# Antibody variants against a Bifidobacterium septum formation initiator family protein

The target was a septum formation initiator family protein from Bifidobacterium: MTNDDTRLIQDVLDEKLAVKPSAHDIAVVQRQLGRFPRGMVAVGARCVCGNPLAVITRPLVDGRIPFPTTCYLTSPEAVKAVSKIEAAGGMTEYTRQVQEDDDVRLAYERAHRLYLAFRHELAERLGDSEEHIEGISAGGMPVRVKCLHALLGHSLVMGRGVNPIGDAVRDRITDEFDTNVCRCSVIVDDETEKEHRA

The starting Fv, numbered sequentially along each chain: VH: EVQLVQSGAEVKKPGESLKISCKGSGYNFTSIYIGWVRQMPGKGLEWMGIIKPLFRDTRYSPSFQGQVTISADKSISTAYLQWSSLKASDTAMYYCARESSRGLIPSNFDYWGQGTLVTVSS VL: QSVLTQPPSVSGAPGQRVTISCTGSSSKVEEGAAIHWYQQLPGTAPKLLIYGNNNRPSGVPDRFSGSKSGTSASLAITGLQSEDEADYYCQSALSKSKAYVFGGGTKLTVL

Backbone model:
Amino acid sequence: MTNDDTRLIQDVLDEKLAVKPSAHDIAVVQRQLGRFPRGMVAVGARCVCGNPLAVITRPLVDGRIPFPTTCYLTSPEAVKAVSKIEAAGGMTEYTRQVQEDDDVRLAYERAHRLYLAFRHELAERLGDSEEHIEGISAGGMPVRVKCLHALLGHSLVMGRGVNPIGDAVRDRITDEFDTNVCRCSVIVDDETEKEHRA
Amino acid sequence: EVQLVQSGAEVKKPGESLKISCKGSGYNFTSIYIGWVRQMPGKGLEWMGIIKPLFRDTRYSPSFQGQVTISADKSISTAYLQWSSLKASDTAMYYCARESSRGLIPSNFDYWGQGTLVTVSS
Amino acid sequence: QSVLTQPPSVSGAPGQRVTISCTGSSSKVEEGAAIHWYQQLPGTAPKLLIYGNNNRPSGVPDRFSGSKSGTSASLAITGLQSEDEADYYCQSALSKSKAYVFGGGTKLTVL
């Protein structure tokens, strides 16, 4: 870990944790997932319309459930687009790129280390234990590609230049999902927001 | 501190080749798109294309497809814009610009090079 | 005509408020597409001024603001100063063609 890498992690967490999720944010995510977003501590990425696209989930949900997927993708448009790539054998092709291209392999190994460091810093700030998830990042890192949803979530939360496979997926799916263009299907108004507070 | 430093001004004749450069520093060069923008004398900005050096993923504006080549050398953090045969109409200022990496909304250019003036005349 | 249409020029006196419009072609610009704004001072490279319709990068004064309704966006400058005299460009991304596009530019003159 370099000093620049440590600063990046601190800066992202400072930014993302500075504002708690609003009742509106929680209502949108609940609609996106079809369930209450247990363990959500921050919005990780937002559409131009303000809707969450990915959330930050604490490492120890409800004080007892270890949860390694810290950057959790919530946009239905992104989830659907990524699932098509997975169904078409995309994880196998990305795994070959990671294993056969030294520049990609080194970038992916760094993404793994940054994921672990990000979750560790979050755990320290929240007082969560990482017991049972130590050394386990997400999406098959550092050597395989097993879940593009997790890698895309990492890219959206941390920004470009952190997860090379998440970035590649993000660039590939722009017809369906593009953070520069609002295409959100989920819309929550004030009346729906009040119901979720109850 | 992110910096994009471009090669110096060029004076060329029609039919000559040219390759101009843009060196990026202060960020992870290979993982961020870098683009080229033309500004003809007294005119507006025109997007020419972009490249992500890690995968050499290149996209061109339809107006420039086949007219220029965008490339990168990862080992020296440098992007290039290249003509095989210059025309007088290529006389312009050429900027490189980096796509935003930390914002939620990409597809904007947060850092720009100083520009390279290319003059093509007989 | 242009994918992003801007007025060729606008003017204002010091201290006044001016606005610069950027209107997207309904056939080419997606309604939800974000608009970005750049300032180009004479003889210099463009500088990002507003991104994602209404966000200011660090170091940009709060007298610059952006807004958007449908495919029409606006850059507002309040408390106009002589150093604001520049060319202003809007920009968007066309997701289907995977291309970026700039507006034609607006010359701001401070009277």

All structures and binding outcomes here were computed predictions, not measurements.

## Heavy Leu104 to Asn

The model said that heavy Leu104 to Asn, in CDR-H3, greatly strengthened the interface, and this candidate became the working design. Leucine had rested against target strand residues Ala45 and Arg46, its backbone hydrogen-bonded to target Thr179. Asparagine kept all that, bonded to the backbone of target Arg46, and engaged target Arg170 through its own backbone. The amide probably satisfied a polar group that leucine could only cover.

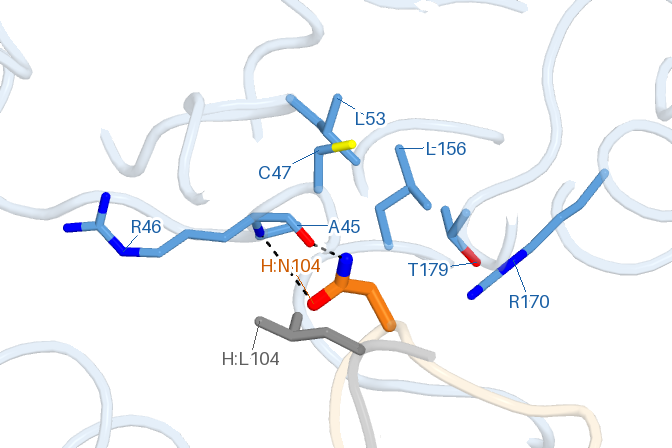
Heavy Leu104 (gray) to Asn (orange), with target residues including Ala45, Arg46, Arg170 and Thr179 in blue. Only one of the repeated predictions is pictured each time, with dashes for its possible hydrogen bonds; the text follows the consensus of the predictions, so the two can differ.

## Heavy Tyr33 to Trp

With heavy Tyr33 to Trp, in CDR-H1, the candidate was predicted to associate less readily than the working design, so tyrosine stayed. Either ring hydrogen-bonded to Asp171 on a target helix. Light Lys98 gained a salt bridge there but approached the positive target Arg160. The cost may have lain in hydrogen bonds lost elsewhere, from heavy Asn104 to target Arg170 and from light Ser95 to target Thr174 and Asp178.

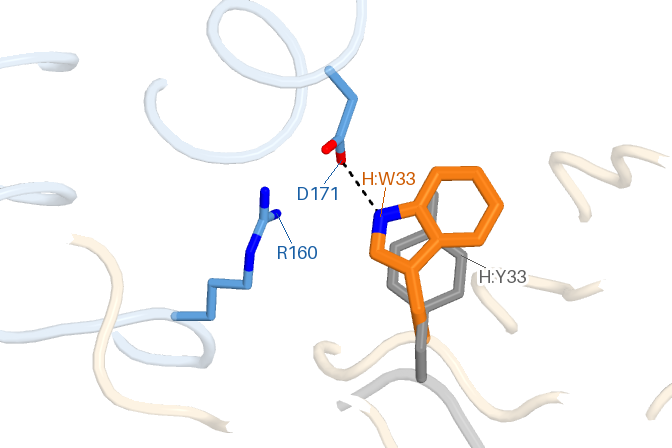
Heavy Tyr33 to Trp, with target Arg160 and Asp171.

## Heavy Ser31 to Leu

Our model suggested that heavy Ser31 to Leu, in CDR-H1, enhanced recognition, and it was kept. Both side chains lay against target loop residue Gly161. Heavy Ser107 and light Ala93 gained contacts with target Asn180, while heavy Ile105 left target Val48. Leucine may have covered more surface, but the contacts gave no clear explanation.

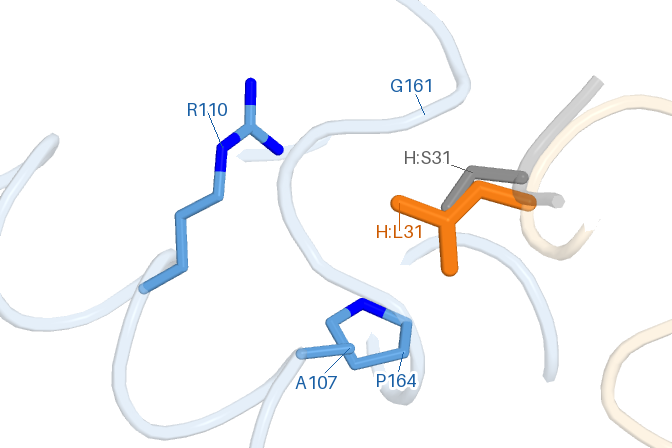
Heavy Ser31 to Leu, near target Ala107, Arg110, Gly161 and Pro164.

## Heavy Leu54 to Trp

Set against heavy Leu54 to Trp, in CDR-H2, the working design remained much the better predicted binder. Tryptophan met target helix residues Asp103 and Val104 as leucine had, but heavy Glu99 lost its salt bridge to target Arg160. The bulky indole perhaps disturbed how the heavy chain sat.

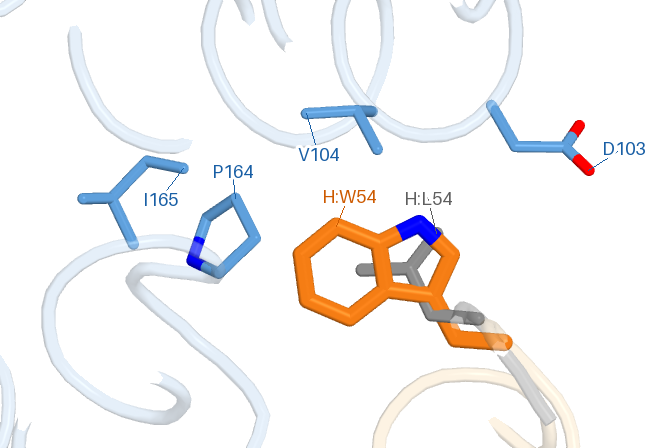
Heavy Leu54 to Trp, beside target Asp103 and Val104.

## Heavy Asn104 to Glu, Ile105 to Glu and Pro106 to Asn

Heavy Asn104 to Glu, Ile105 to Glu and Pro106 to Asn were together expected to leave affinity about the same, and were not adopted. In CDR-H3, Glu104 formed the hydrogen bonds seen earlier with asparagine, plus a salt bridge to target Lys16. Glu105 reached target Val48, and Asn106 traded proline's packing for hydrogen bonds to target Arg160, Arg170 and Asn180. The cost of stripping water from these polar groups may have offset their new bonds.

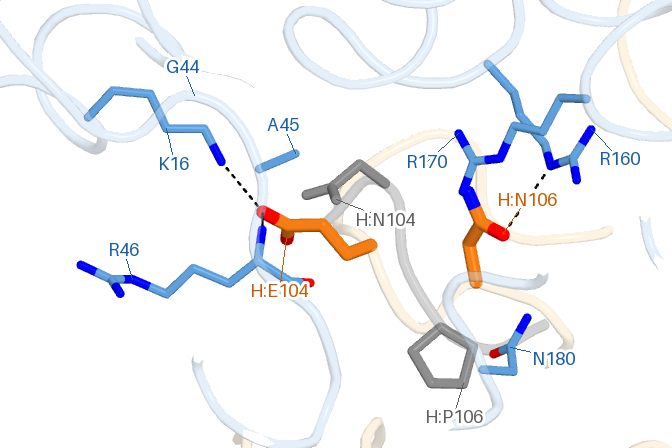
Heavy Asn104 to Glu and Pro106 to Asn, with target Lys16, Arg46, Arg160 and Arg170.

## Heavy Leu54 to His, Asn104 to Trp and Ile105 to Tyr

According to the model, heavy Leu54 to His, Asn104 to Trp and Ile105 to Tyr weakened the interface severely, and all were dropped. His54 lost leucine's close fit against target Asp103 and Val104. Trp104 spread over target Lys16, Ala45 and Arg46 and bonded to target Glu15, while Tyr105, like isoleucine, only grazed the surface. Looser helix packing or bulk in CDR-H3 could have been responsible.

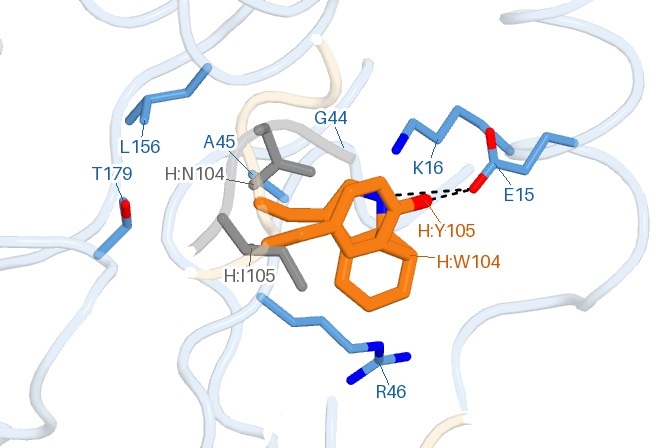
Heavy Asn104 to Trp and Ile105 to Tyr, with target Glu15, Lys16, Ala45 and Arg46.

## Heavy Tyr33 to Trp, Ser101 to Thr and Pro106 to Gln

The candidate carrying heavy Tyr33 to Trp, Ser101 to Thr and Pro106 to Gln was predicted to associate more readily and became the working design. Where proline had leaned on target Val48, Thr179 and Asn180, glutamine hydrogen-bonded to target Arg160 and Arg170 and, through its backbone, Asn180. Thr101 stayed against target Arg160 without serine's backbone bond, and Trp33 held target Asp171. Since tryptophan alone had fared worse, glutamine was a plausible contributor, but it was never isolated.

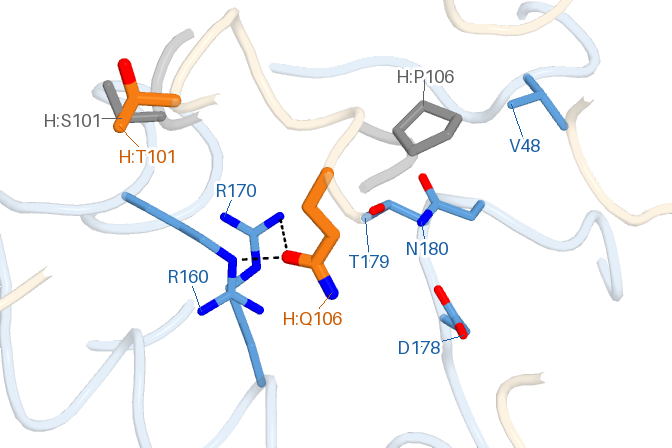
Heavy Pro106 to Gln and Ser101 to Thr, with target Arg160, Arg170 and Asn180.

## Light Ala33 to Ser

Our model suggested that light Ala33 to Ser, in CDR-L1, hardly affected recognition, and alanine stayed. Both residues merely brushed target Asn180 and Val181, and the added hydroxyl found no partner on the target.

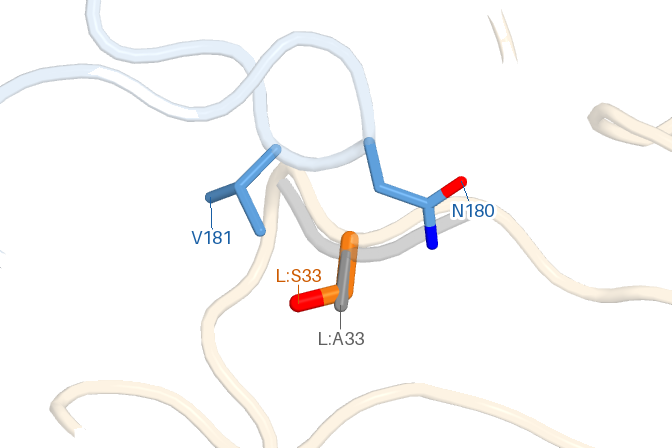
Light Ala33 to Ser, near target Asn180 and Val181.

## Heavy Leu31 to Gln and Asn104 to Arg, light Glu30 to Tyr

Combining heavy Leu31 to Gln and Asn104 to Arg with light Glu30 to Tyr left the working design far ahead as a predicted binder. Heavy Gln31 added a bond to the backbone of target Gly161, but heavy Arg104 lost asparagine's bonds to target Arg46 and Arg170. Light Tyr30 gave up glutamate's contact with target Val181 and its salt bridge to target Arg183. The losses at either position might have explained the drop.

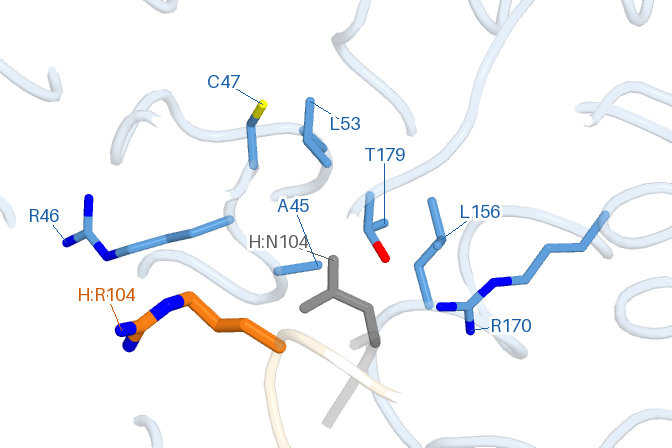
Heavy Asn104 to Arg, with target Arg46, Arg170 and Thr179.

## Heavy Leu31 to Glu, Trp33 to Gly and Ile105 to Leu

Heavy Leu31 to Glu, Trp33 to Gly and Ile105 to Leu were expected to leave affinity roughly intact, and were not carried forward. Glu31 added contact with target Ala107 and a salt bridge to target Arg110, though it sat near the negative target Asp167. Gly33 let go of target Asp171, while Leu105 still met target Val48. Gains and losses apparently balanced.

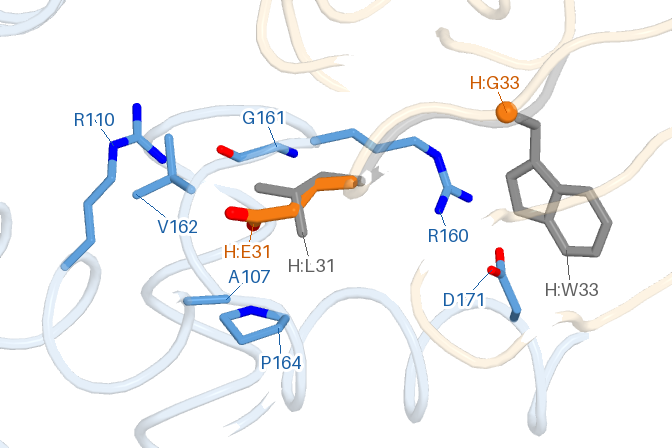
Heavy Leu31 to Glu and Trp33 to Gly, with target Arg110, Gly161 and Asp171.

## Light Ala93 to Phe

In the model, light Ala93 to Phe, in CDR-L3, strengthened the interface, so it joined the working design. Alanine had scarcely reached target Asn180, whereas the ring settled against target loop residue Thr174, as did light Ser95. Light Lys98 exchanged its salt bridge to target Asp171 for hydrogen bonds to that residue's backbone and to target Thr174, and moved clear of target Arg160. Fuller packing and reduced repulsion probably both helped.

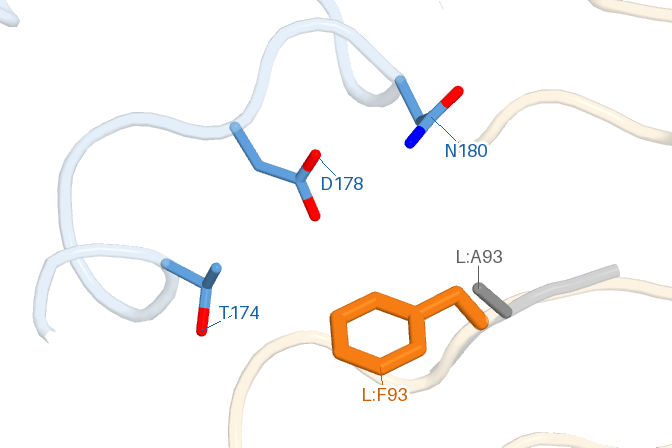
Light Ala93 to Phe, with target Thr174, Asp178 and Asn180.

## Heavy Ile32 to Leu

With heavy Ile32 to Leu, in CDR-H1, the candidate was predicted to associate about as readily as the working design, and isoleucine stayed. Both isomers rested against target Arg160, and an added contact between heavy Gln106 and target Arg170 made no evident difference.

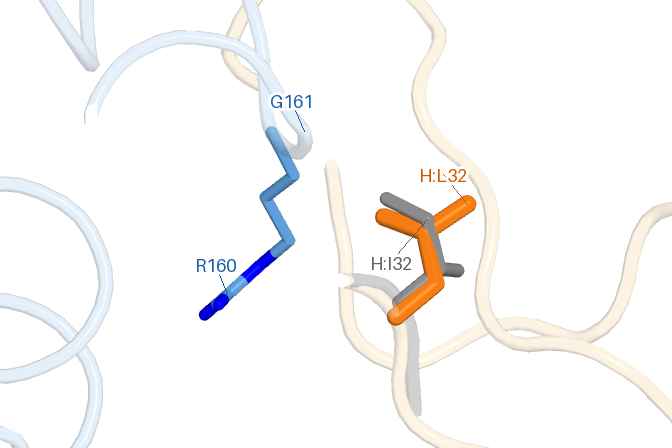
Heavy Ile32 to Leu, beside target Arg160 and Gly161.

## Heavy Arg59 to His

Our model suggested that heavy Arg59 to His, in CDR-H2, left recognition much the same, and it was not kept. Arginine had only skimmed target Asp171, and histidine made no lasting contact. Elsewhere, heavy Arg102 gained a salt bridge to target Glu15 as light Lys98 lost its bond to target Thr174.

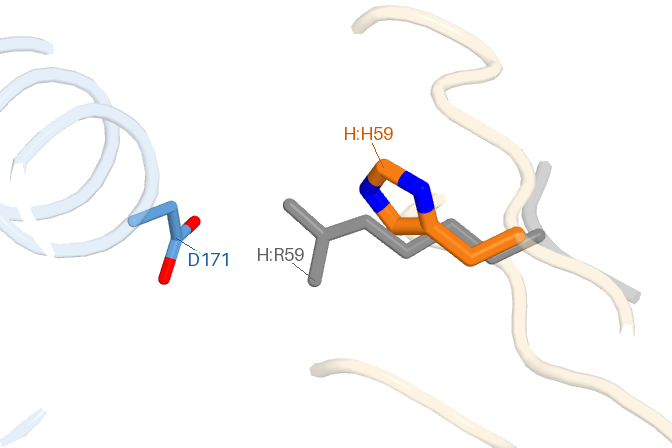
Heavy Arg59 to His, near target Asp171.

## Heavy Thr101 to Tyr

Against heavy Thr101 to Tyr, in CDR-H3, the working design held its place as the better predicted binder. Tyrosine kept the contact with target Arg160 and restored the backbone bond there. However, heavy Asn104 lost its bond to target Arg170, heavy Ile105 left target Val48, and light Lys98 released the backbone of target Asp171. Accommodating the ring may have displaced the loop.

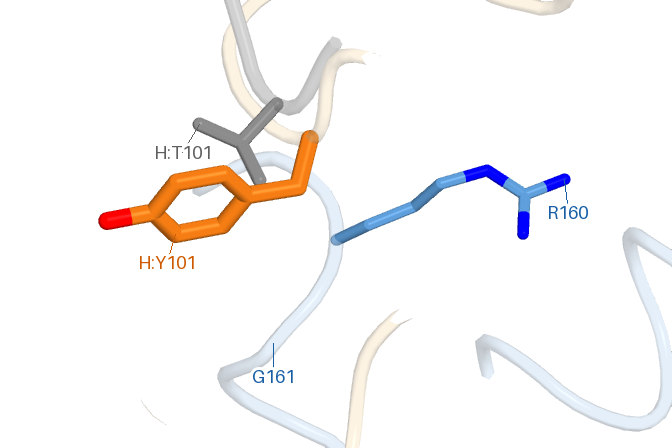
Heavy Thr101 to Tyr, beside target Arg160 and Gly161.

## Heavy Trp33 to Arg, Glu99 to Gln and Gly103 to Ser

Heavy Trp33 to Arg, Glu99 to Gln and Gly103 to Ser were expected to lower affinity sharply, and were discarded. Arg33 paired with target Asp171 but brought positive charge near target Arg160, just as Gln99 gave up the salt bridge to it. Ser103, like glycine, hardly engaged the target, and light-chain contacts with target Thr174 and Asn180 were lost. Charge mismatch was a likely cause, though no single edit could be blamed.

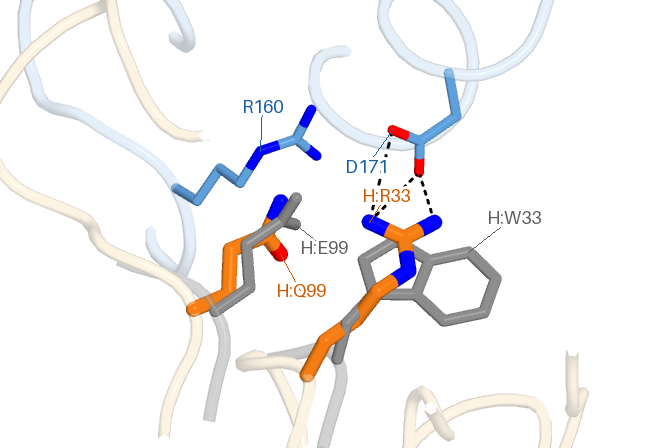
Heavy Trp33 to Arg and Glu99 to Gln, with target Arg160 and Asp171.

## The retained edits and what the predictions favored

The best candidate carried heavy Ser31 to Leu, Tyr33 to Trp, Ser101 to Thr, Leu104 to Asn and Pro106 to Gln, with light Ala93 to Phe. It was predicted to bind far better than the start, through a confidently modelled interface.

Its sequence: VH: EVQLVQSGAEVKKPGESLKISCKGSGYNFTLIWIGWVRQMPGKGLEWMGIIKPLFRDTRYSPSFQGQVTISADKSISTAYLQWSSLKASDTAMYYCARESTRGNIQSNFDYWGQGTLVTVSS VL: QSVLTQPPSVSGAPGQRVTISCTGSSSKVEEGAAIHWYQQLPGTAPKLLIYGNNNRPSGVPDRFSGSKSGTSASLAITGLQSEDEADYYCQSFLSKSKAYVFGGGTKLTVL

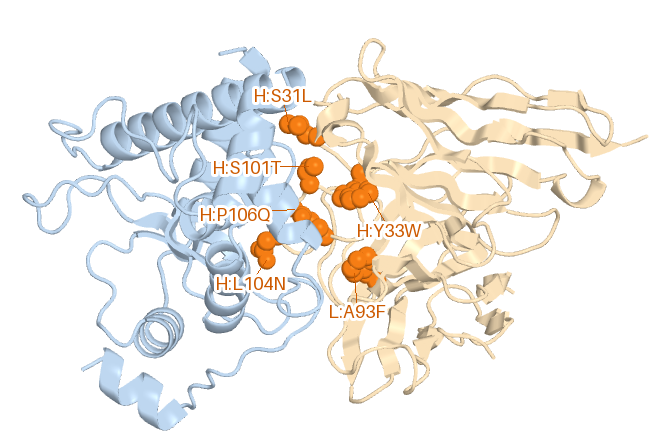
The final complex, with the target pale blue, the binder pale orange and side chains differing from the start as orange spheres.

In CDR-H3, the predictions favored a compact hydrogen-bonding residue at heavy 104, facing the backbone of target Arg46. Around target Arg160 they favored an acid at heavy 99, a small side chain at heavy 101 and glutamine at heavy 106, although the evidence for 99 and 106 came from combined edits. Tryptophan at heavy 33, facing target Asp171, was favored only alongside other edits.

Hydrophobic side chains suited the surrounding sites: leucine at heavy 31 over target Gly161, leucine at heavy 54 against target Val104, and phenylalanine at light 93 against target Thr174. The best candidate also retained salt bridges from heavy Lys52, heavy Lys74 and light Glu30 to target Asp171, Asp103 and Arg183, respectively. The predictions disfavored large rings at heavy 54 and 101, and combinations that put bulk at heavy 104, removed the acid at light 30 or added positive charge beside target Arg160.